Fitting a minibinder to a DUF4919 protein

The surface covered by this binder is a broad, mostly helical face of a DUF4919 domain-containing protein from Chitinophagaceae, where leucines and aromatic rings lie among charged and polar side chains. The binder, a helical protein of 78 residues, was altered in steps, each made on the best design so far. Every structure and every effect on binding described here was computed, with no experiment behind it.

Target sequence: MIHLFQAYLEAPSAASFSELRNAVITHPDYEPYGDALSDLNGQLDGGHFEEAGANTDINLLLSPRAHLLKSFAWHKCGHEDGERAEQFLYRMMLDGIRGTGDGSREQPYLVSSVADEHDLLQALGEELDTQDLLEESGRRLDHVVTKSGAEWYFDVTDVLAQLERARS

Starting binder sequence: MKLLDRFKNSNDKDKPFILKYLAEHGDEYDELLEMTGAEAYKSLTRKEKRVIAERVMAMIGVDDEDLLEDFLDDDDDD

A model of the two together, with the target as the first chain:
């Protein structure tokens, strides 16, 4: 996995991100409906900034907002190198998800957790109004309509597949 | 559009931490977002790249100084 991560950072592309993403979603500890982001937020609420910045949950690796929150944590600790690293990772993970599609029904954004949808909507300057789950052609899509009336599609197939495996 | 402004117009639950931080440091994010990903990576110091590698290795459960050194050595100018 570290080699796939390095390859993505040094030569960013849809292909190199896809390889990294596939390694994360097949990792035995991948839990997109787990508590990773809520635990990170709890650490911030408790003022445990060093612990939050140093959080090593793999379910945070691909999450743009996790890196933004961790950069805030490192800022509170005065750890400039960590802060800068997490700023960069926010940018790279956001770009990675944006490169998976265009948000159309034909080419939806490919997410590794539901929180990624909110990160993409914010990057687009959109506010969620309604969301419905669709099933079509072997895919499961979150269909989002925003308050501006724009329509966005997010592929949640892998997210829901993990949830179904965990229940078994 | 500035990253701060994008978050101001959302109802995101993480917004309170994010808005305070971006009011002070949003320009750093805006600079990174204007670069290509390759340019952004090259803008990092070796120390910052080491932190990235150490954090990711910890996330995947690897603690191997030889892998860390390989990561940093592959980052030298060719």
């Amino acid at each position: 996995m570290i080699h796939l991560f390095q390859a993505y950072l040094e030569a960013p592309s849809a292909a190199s991100f896809s390889e990294l993403r596939n390694a994360v979603i097949t990792h035995p500890d991948y839990e997109p409906y787990g508590d990773a982001l809520s635990d990170l937020n709890g650490q911030l609420d408790g003022g445990h900034f060093e612990e939050a910045g140093a959080n090593t949950d793999i379910n945070l690796l691909l999450s743009p907002r996790a890196h933004l929150l961790k950069s805030f944590a490192w800022h509170k600790c005065g750890h400039e190198d960590g802060e800068r690293a997490e700023q960069f990772l926010y940018r790279m993970m956001l770009d990675g998800i944006r490169g998976t599609g265009d948000g159309s029904r034909e080419q939806p954004y490919l997410v590794s957790s539901v929180a990624d949808e909110h990160d993409l909507l914010q990057a687009l300057g959109e506010e969620l109004d309604t969301q419905d789950l669709l099933e079509e052609s072997g895919r499961r899509l979150d269909h989002v309509v925003t308050k501006s009336g724009a329509e966005w599609y997010f592929d949640v197939t892998d997210v829901l597949a993990q949830l179904e495996r965990a229940r078994s | 559009m500035k990253l701060l402004d994008r978050f101001k117009n959302s109802n995101d639950k993480d917004k309170p931490f994010i808005l305070k931080y971006l009011a002070e440091h949003g320009d750093e994010y805006d600079e990174l977002l204007e670069m290509t990903g390759a340019e952004a990576y090259k803008s990092l110091t070796r120390k910052e790249k080491r932190v990235i590698a150490e954090r990711v290795m910890a996330m995947i459960g690897v603690d191997d100084e030889d892998l860390l050194e390989d990561f940093l050595d592959d980052d030298d100018d060719d």

The first step, E24L in the binder's second helix, was predicted to diminish binding and was dropped. The glutamate had only grazed the target's H75, whereas leucine rested against it. Elsewhere, binder F17 lost touch with target L69, and binder D74 lost its hydrogen bond to target Q6, which may have outweighed the new contact.

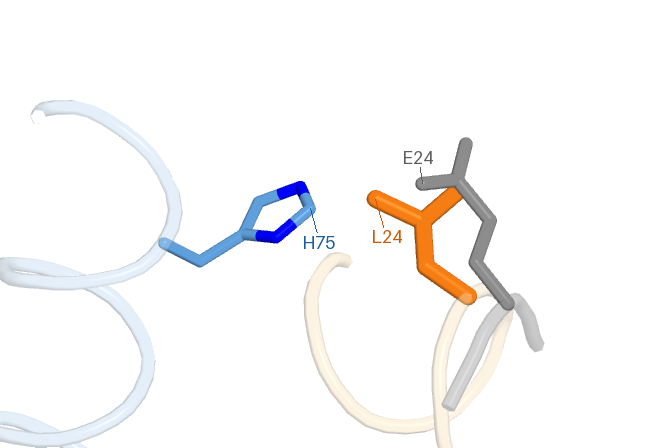
E24L beside target H75, with the old side chain in gray, the new one in orange and the target residue in blue. Dashes in these pictures mark polar contacts in a single prediction; the text counts only contacts that most of the models share.

D75E, in the binder's tail, left predicted binding about the same and was not kept. The longer side chain lay against the target's E10, but it still put one negative charge near another.

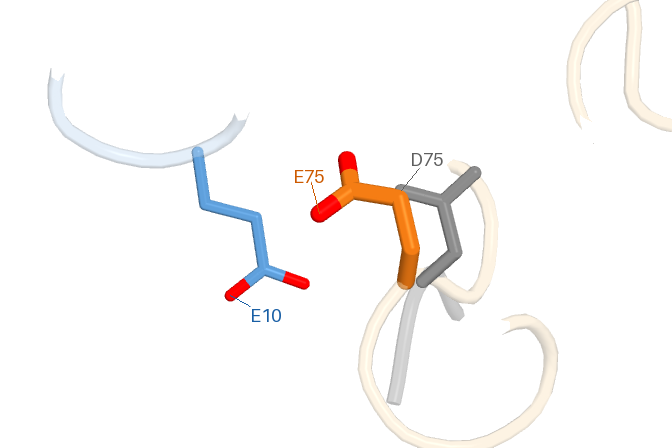
D75E with the target's E10.

Next came E24S, which was neutral in silico and was set aside. Serine gave up the glutamate's faint touch on target H75 and found no lasting partner, suggesting that the glutamate contributed little.

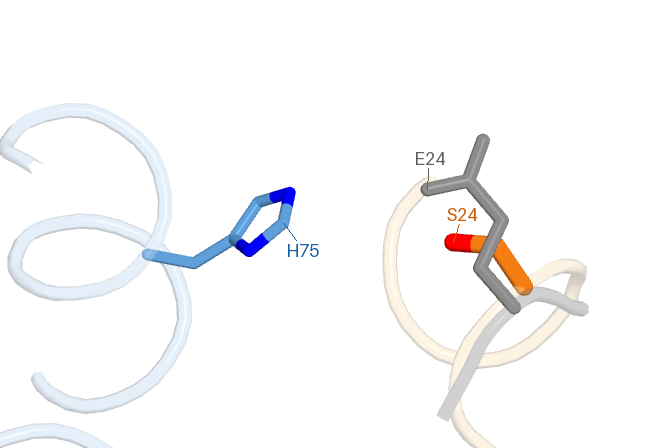
E24S near the target's H75.

L32N, late in the second helix, made a poorer predicted binder, so leucine stayed. Asparagine preserved the backbone hydrogen bond to target R91 but lost the packing against target R84 and Q87. Arginine and glutamine carry their polar tips on hydrocarbon stems, which probably suit a leucine better than a small amide.

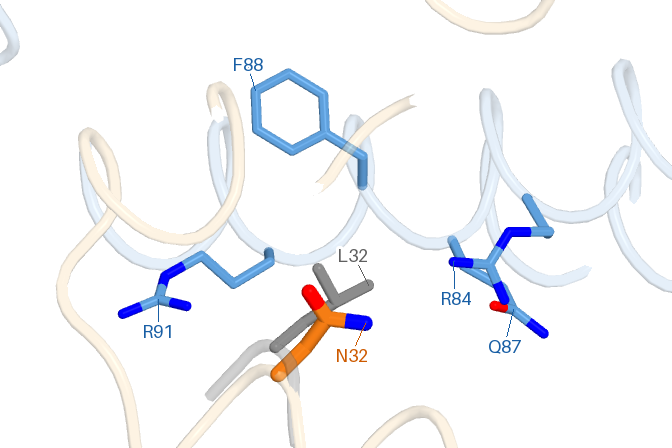
L32N among target residues R84, Q87, F88 and R91.

With Y41L in the third helix, the design was predicted to bind better, and the change was carried forward. Tyrosine had touched the target's L9, E10 and F88, and leucine held on to the latter two. Meanwhile, binder L32 gained contact with target R91, and binder L33 with target Y90. The smaller side chain may have let the second helix settle closer.

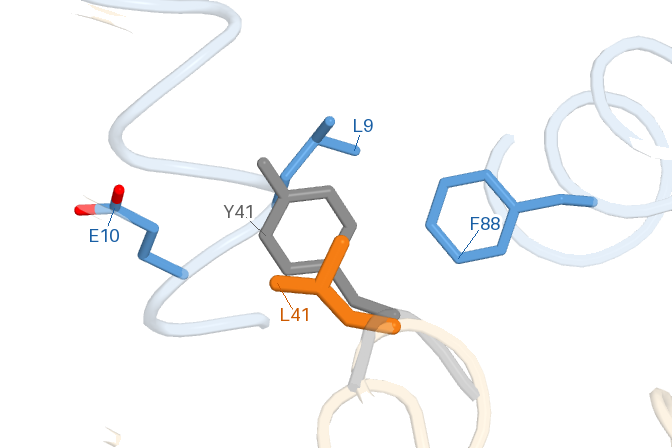
Y41L with target residues L9, E10 and F88.

The predicted effect of F17Y, in the second helix, was positive, and it joined the design. The ring stayed against target L44 and F72, while the added hydroxyl formed a hydrogen bond to target D45. Tyrosine plausibly suits a hydrophobic patch with an acidic rim because it can serve both.

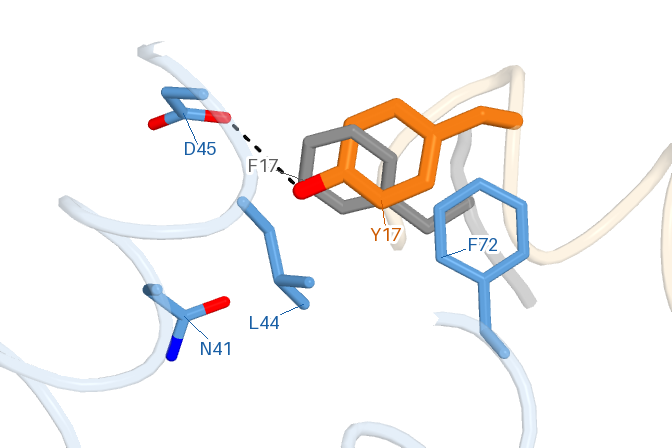
F17Y with the target's N41, L44, D45 and F72.

N11S and Y21F together underperformed by a wide margin in silico and were discarded. Binder position 11, in a loop, had no stable contact before or after. In the second helix, binder Y21 had hydrogen-bonded to target S71, E83 and Q87. Phenylalanine still lay against target F72 and H75 but could make none of those bonds. The missing hydroxyl is the likelier cause, although it was not tested alone.

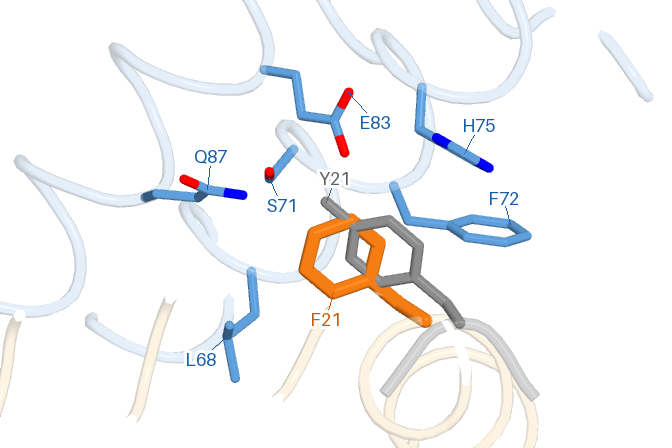
Y21F among target residues S71, F72, H75, E83 and Q87.

L67I, in the fifth helix, made no appreciable difference to predicted binding and was left out. Both side chains lay against the target's I2 and H3, so the position of the branch seemed unimportant here.

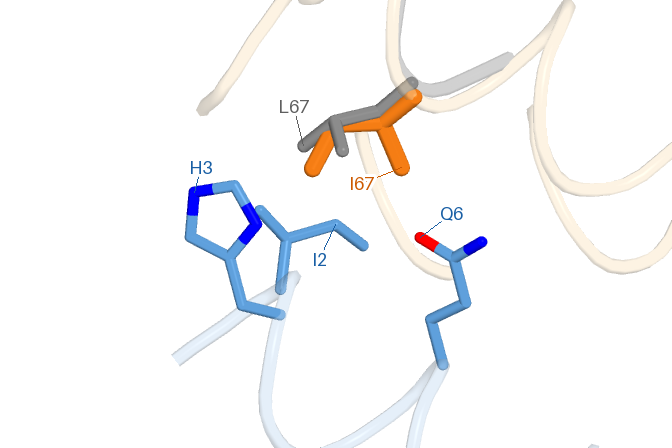
L67I beside the target's I2, H3 and Q6.

Combining L44I with M59Y gave a far poorer predicted binder, and neither was retained. In the loop after the third helix, isoleucine kept leucine's contact with target F88 but lost target R84. In the fourth helix, tyrosine kept methionine's target partners T56, L60 and L61 and added D57. Elsewhere, binder Y21 lost its bond to target S71, and binder A40 left target F88. Either new shape could have disturbed the binder's seating.

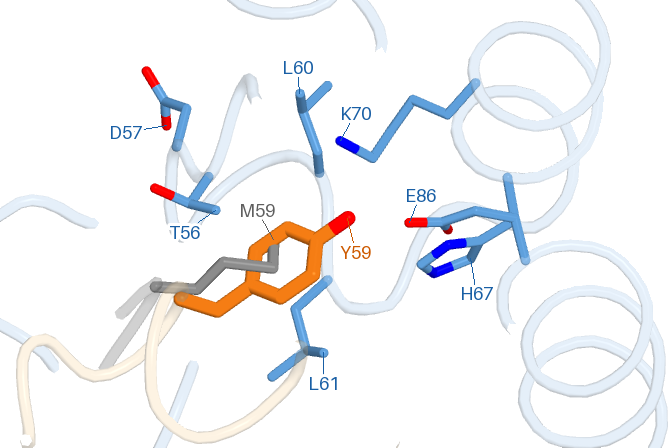
M59Y with nearby target residues, including T56, D57, L60 and L61.

K47Y, in the fourth helix, was predicted to bind worse and was rejected. Lysine had formed a salt bridge with the target's D81. Tyrosine still touched that aspartate and hydrogen-bonded to it, but a neutral hydroxyl was probably a weak substitute for a positive charge.

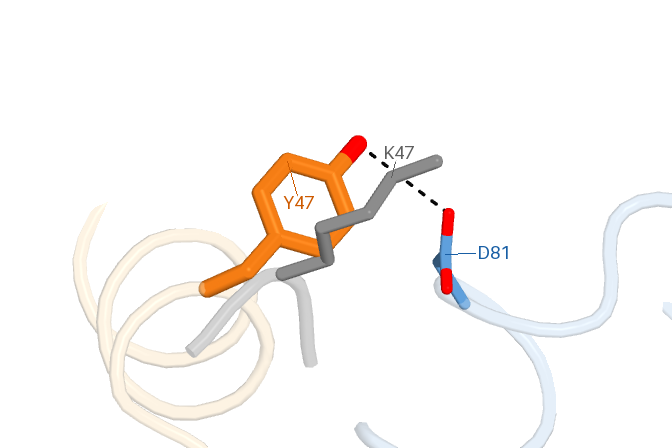
K47Y next to target D81.

Further along that helix, I60L came out about level in silico, and isoleucine remained. Leucine kept the contacts with target M1 and I2 and lost target L61. A new contact between binder V56 and target I2 may have compensated.

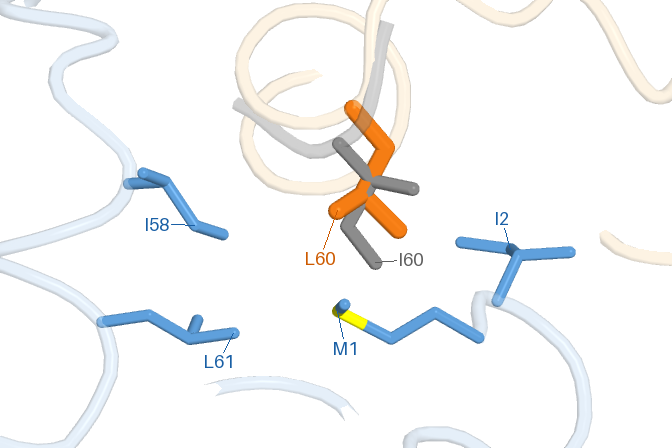
I60L with target residues M1, I2, I58 and L61.

Y29F and L33F, both in the second helix, outperformed the best design so far in silico and were adopted together. Binder F29 gave up a hydrogen bond to target S71 while staying against target L68, Q87 and Y90. Binder F33 kept leucine's contacts with target Y90 and R91 and also reached L94. Fuller coverage of this largely hydrophobic patch may explain the gain, though neither change can be credited alone. It came despite the loss of the bond between binder Y17 and target D45.

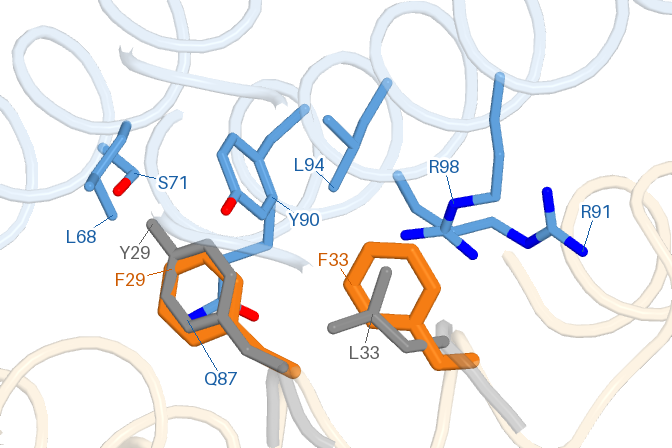
Y29F and L33F with target residues including L68, S71, Q87, Y90, R91 and L94.

The pairing of D5E and I18L was predicted to boost binding, and both were kept. Binder position 5, in the first helix, had no lasting target contact either way. In the second helix, isoleucine had brushed target L68 and L69, and leucine brushed those and R65. These faint contacts do not explain the result, though new hydrogen bonds from binder S10 and D12 to target Q122 may have helped.

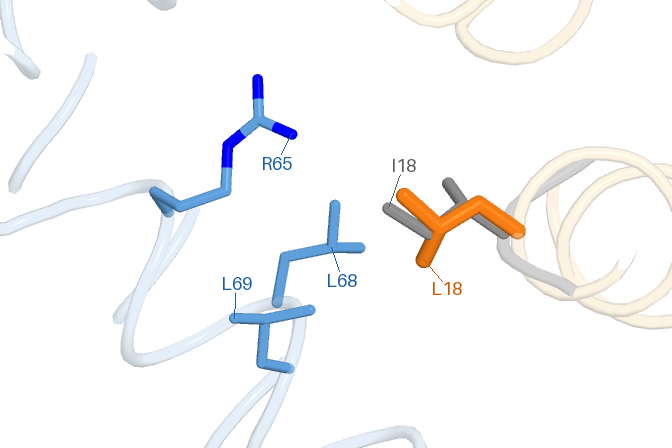
I18L near the target's R65, L68 and L69.

For S10Y with F29L, the predicted effect was negative, and the pair was dropped. In the loop after the first helix, tyrosine exchanged serine's hydrogen bond to target Q122 for one to target R65, and lay against R65, H118 and Q122. Leucine at binder position 29 kept target Q87 and Y90 but no longer reached L68. The bulkier loop residue, the missing ring at 29, or both could be responsible.

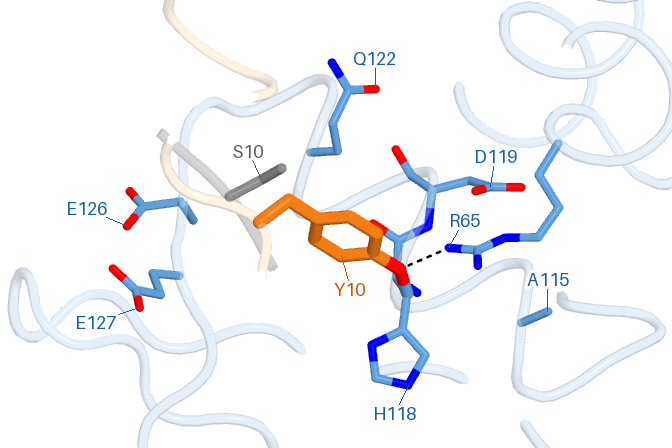
S10Y with surrounding target residues, including R65, H118 and Q122.

A step joining Y21K and E48S was predicted to bind far worse and went no further. Lysine retained only the contact with target F72, losing tyrosine's hydrogen bonds to target S71 and E83 and its packing against those residues and H75. In the fourth helix, serine removed a negative charge near target D81 and bonded to that residue's backbone, but lost target R84. Binder Y21 again looks like the costly loss, though again a second change clouds the reading.

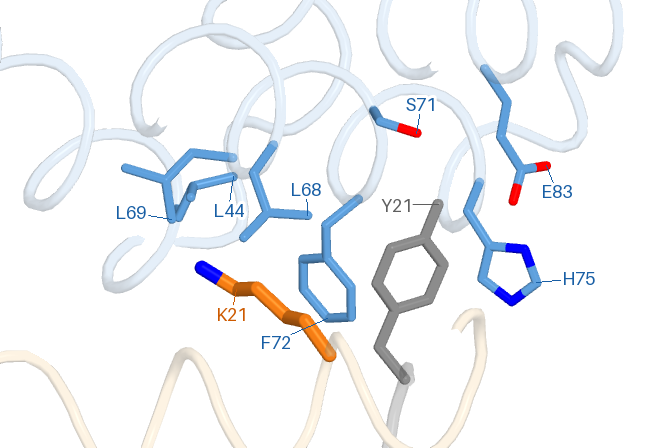
Y21K with target residues including S71, F72, H75 and E83.

L18F had essentially no predicted effect, so leucine was retained. The ring sat firmly against target L68 and L69, which leucine had only skimmed, yet the closer contact brought no clear computed benefit.

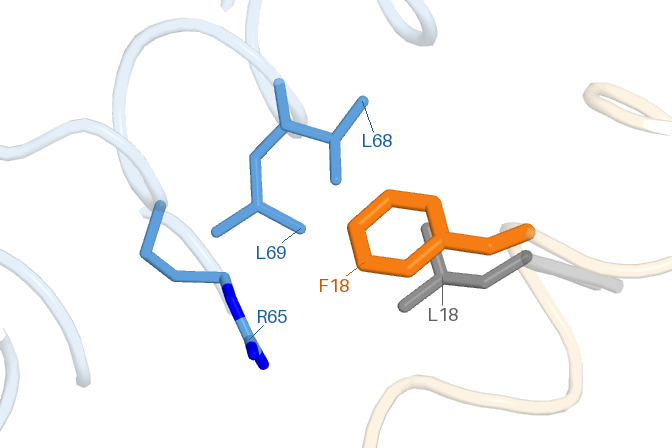
L18F beside target residues R65, L68 and L69.

R6S, in the first helix, roughly matched the best design so far in silico and was not adopted. Arginine had rested on target Q122 and A123 and bonded to the backbone of target L124. Serine kept the A123 contact and hydrogen-bonded to Q122 instead, apparently an even trade.

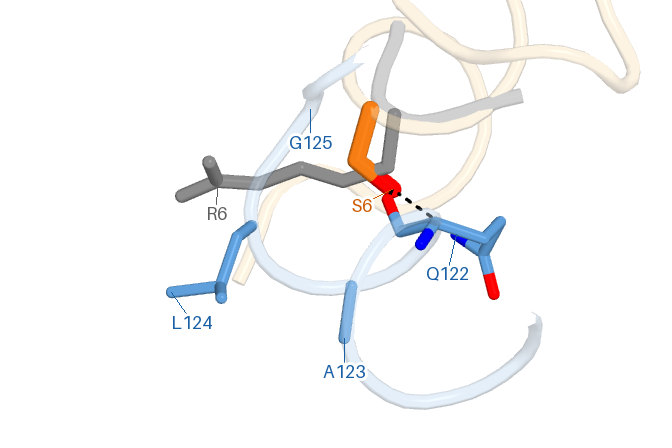
R6S with the target's Q122, A123, L124 and G125.

L32M together with F33H underperformed in silico, and both were discarded. Methionine kept most of leucine's contacts but lost target Q87. Histidine stayed against target Y90 and R91 but lost L94, as might be expected of a smaller, more polar ring. The salt bridge from binder E31 to target R84 also disappeared. Either change may have loosened this stretch of the second helix.

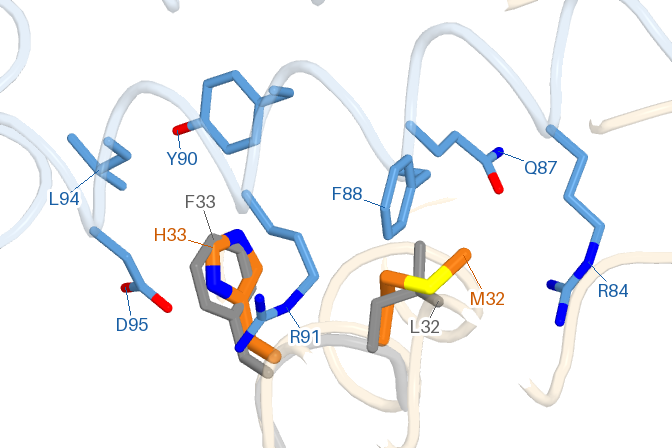
L32M and F33H with target residues including R84, Q87, Y90, R91 and L94.

The best design overall carried D5E, F17Y, I18L, Y29F, L33F and Y41L. It was a far better predicted binder than the starting design, and its interface was modelled with confidence.

Final binder sequence: MKLLERFKNSNDKDKPYLLKYLAEHGDEFDELFEMTGAEALKSLTRKEKRVIAERVMAMIGVDDEDLLEDFLDDDDDD

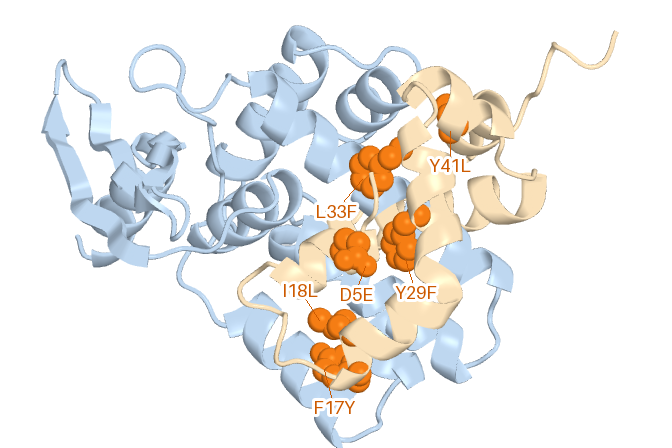
The whole final complex, with the target in pale blue, the binder in pale orange and the side chains that differ from the start as orange spheres.

The predictions favor a binder whose second helix carries much of the interface. At binder position 21 they favor tyrosine, with its ring against target F72 and H75 and hydrogen bonds to target S71 and E83. They favor leucine at binder position 32 and, as a pair, phenylalanines at 29 and 33, covering target L68 and the helical face from R84 to L94. Tyrosine was preferred to phenylalanine at binder position 17, and leucine to tyrosine at 41, while lysine at 47 suited the acidic target D81. Hydrophobic side chains along the fourth helix complete the modelled interface around target I2, F5 and L61.

The predictions argue against asparagine at binder position 32, leucine at 24 and tyrosine at 47. On the less direct evidence of paired changes, they also argue against replacing binder Y21, shrinking the side chains at 29 or 33, and combining L44I with M59Y. Binder positions 6, 60, 67 and 75 tolerated the substitutions tried without gaining from them. Extra contact alone was no guarantee of better predicted binding, especially when it came at the expense of an existing salt bridge or hydrogen bond.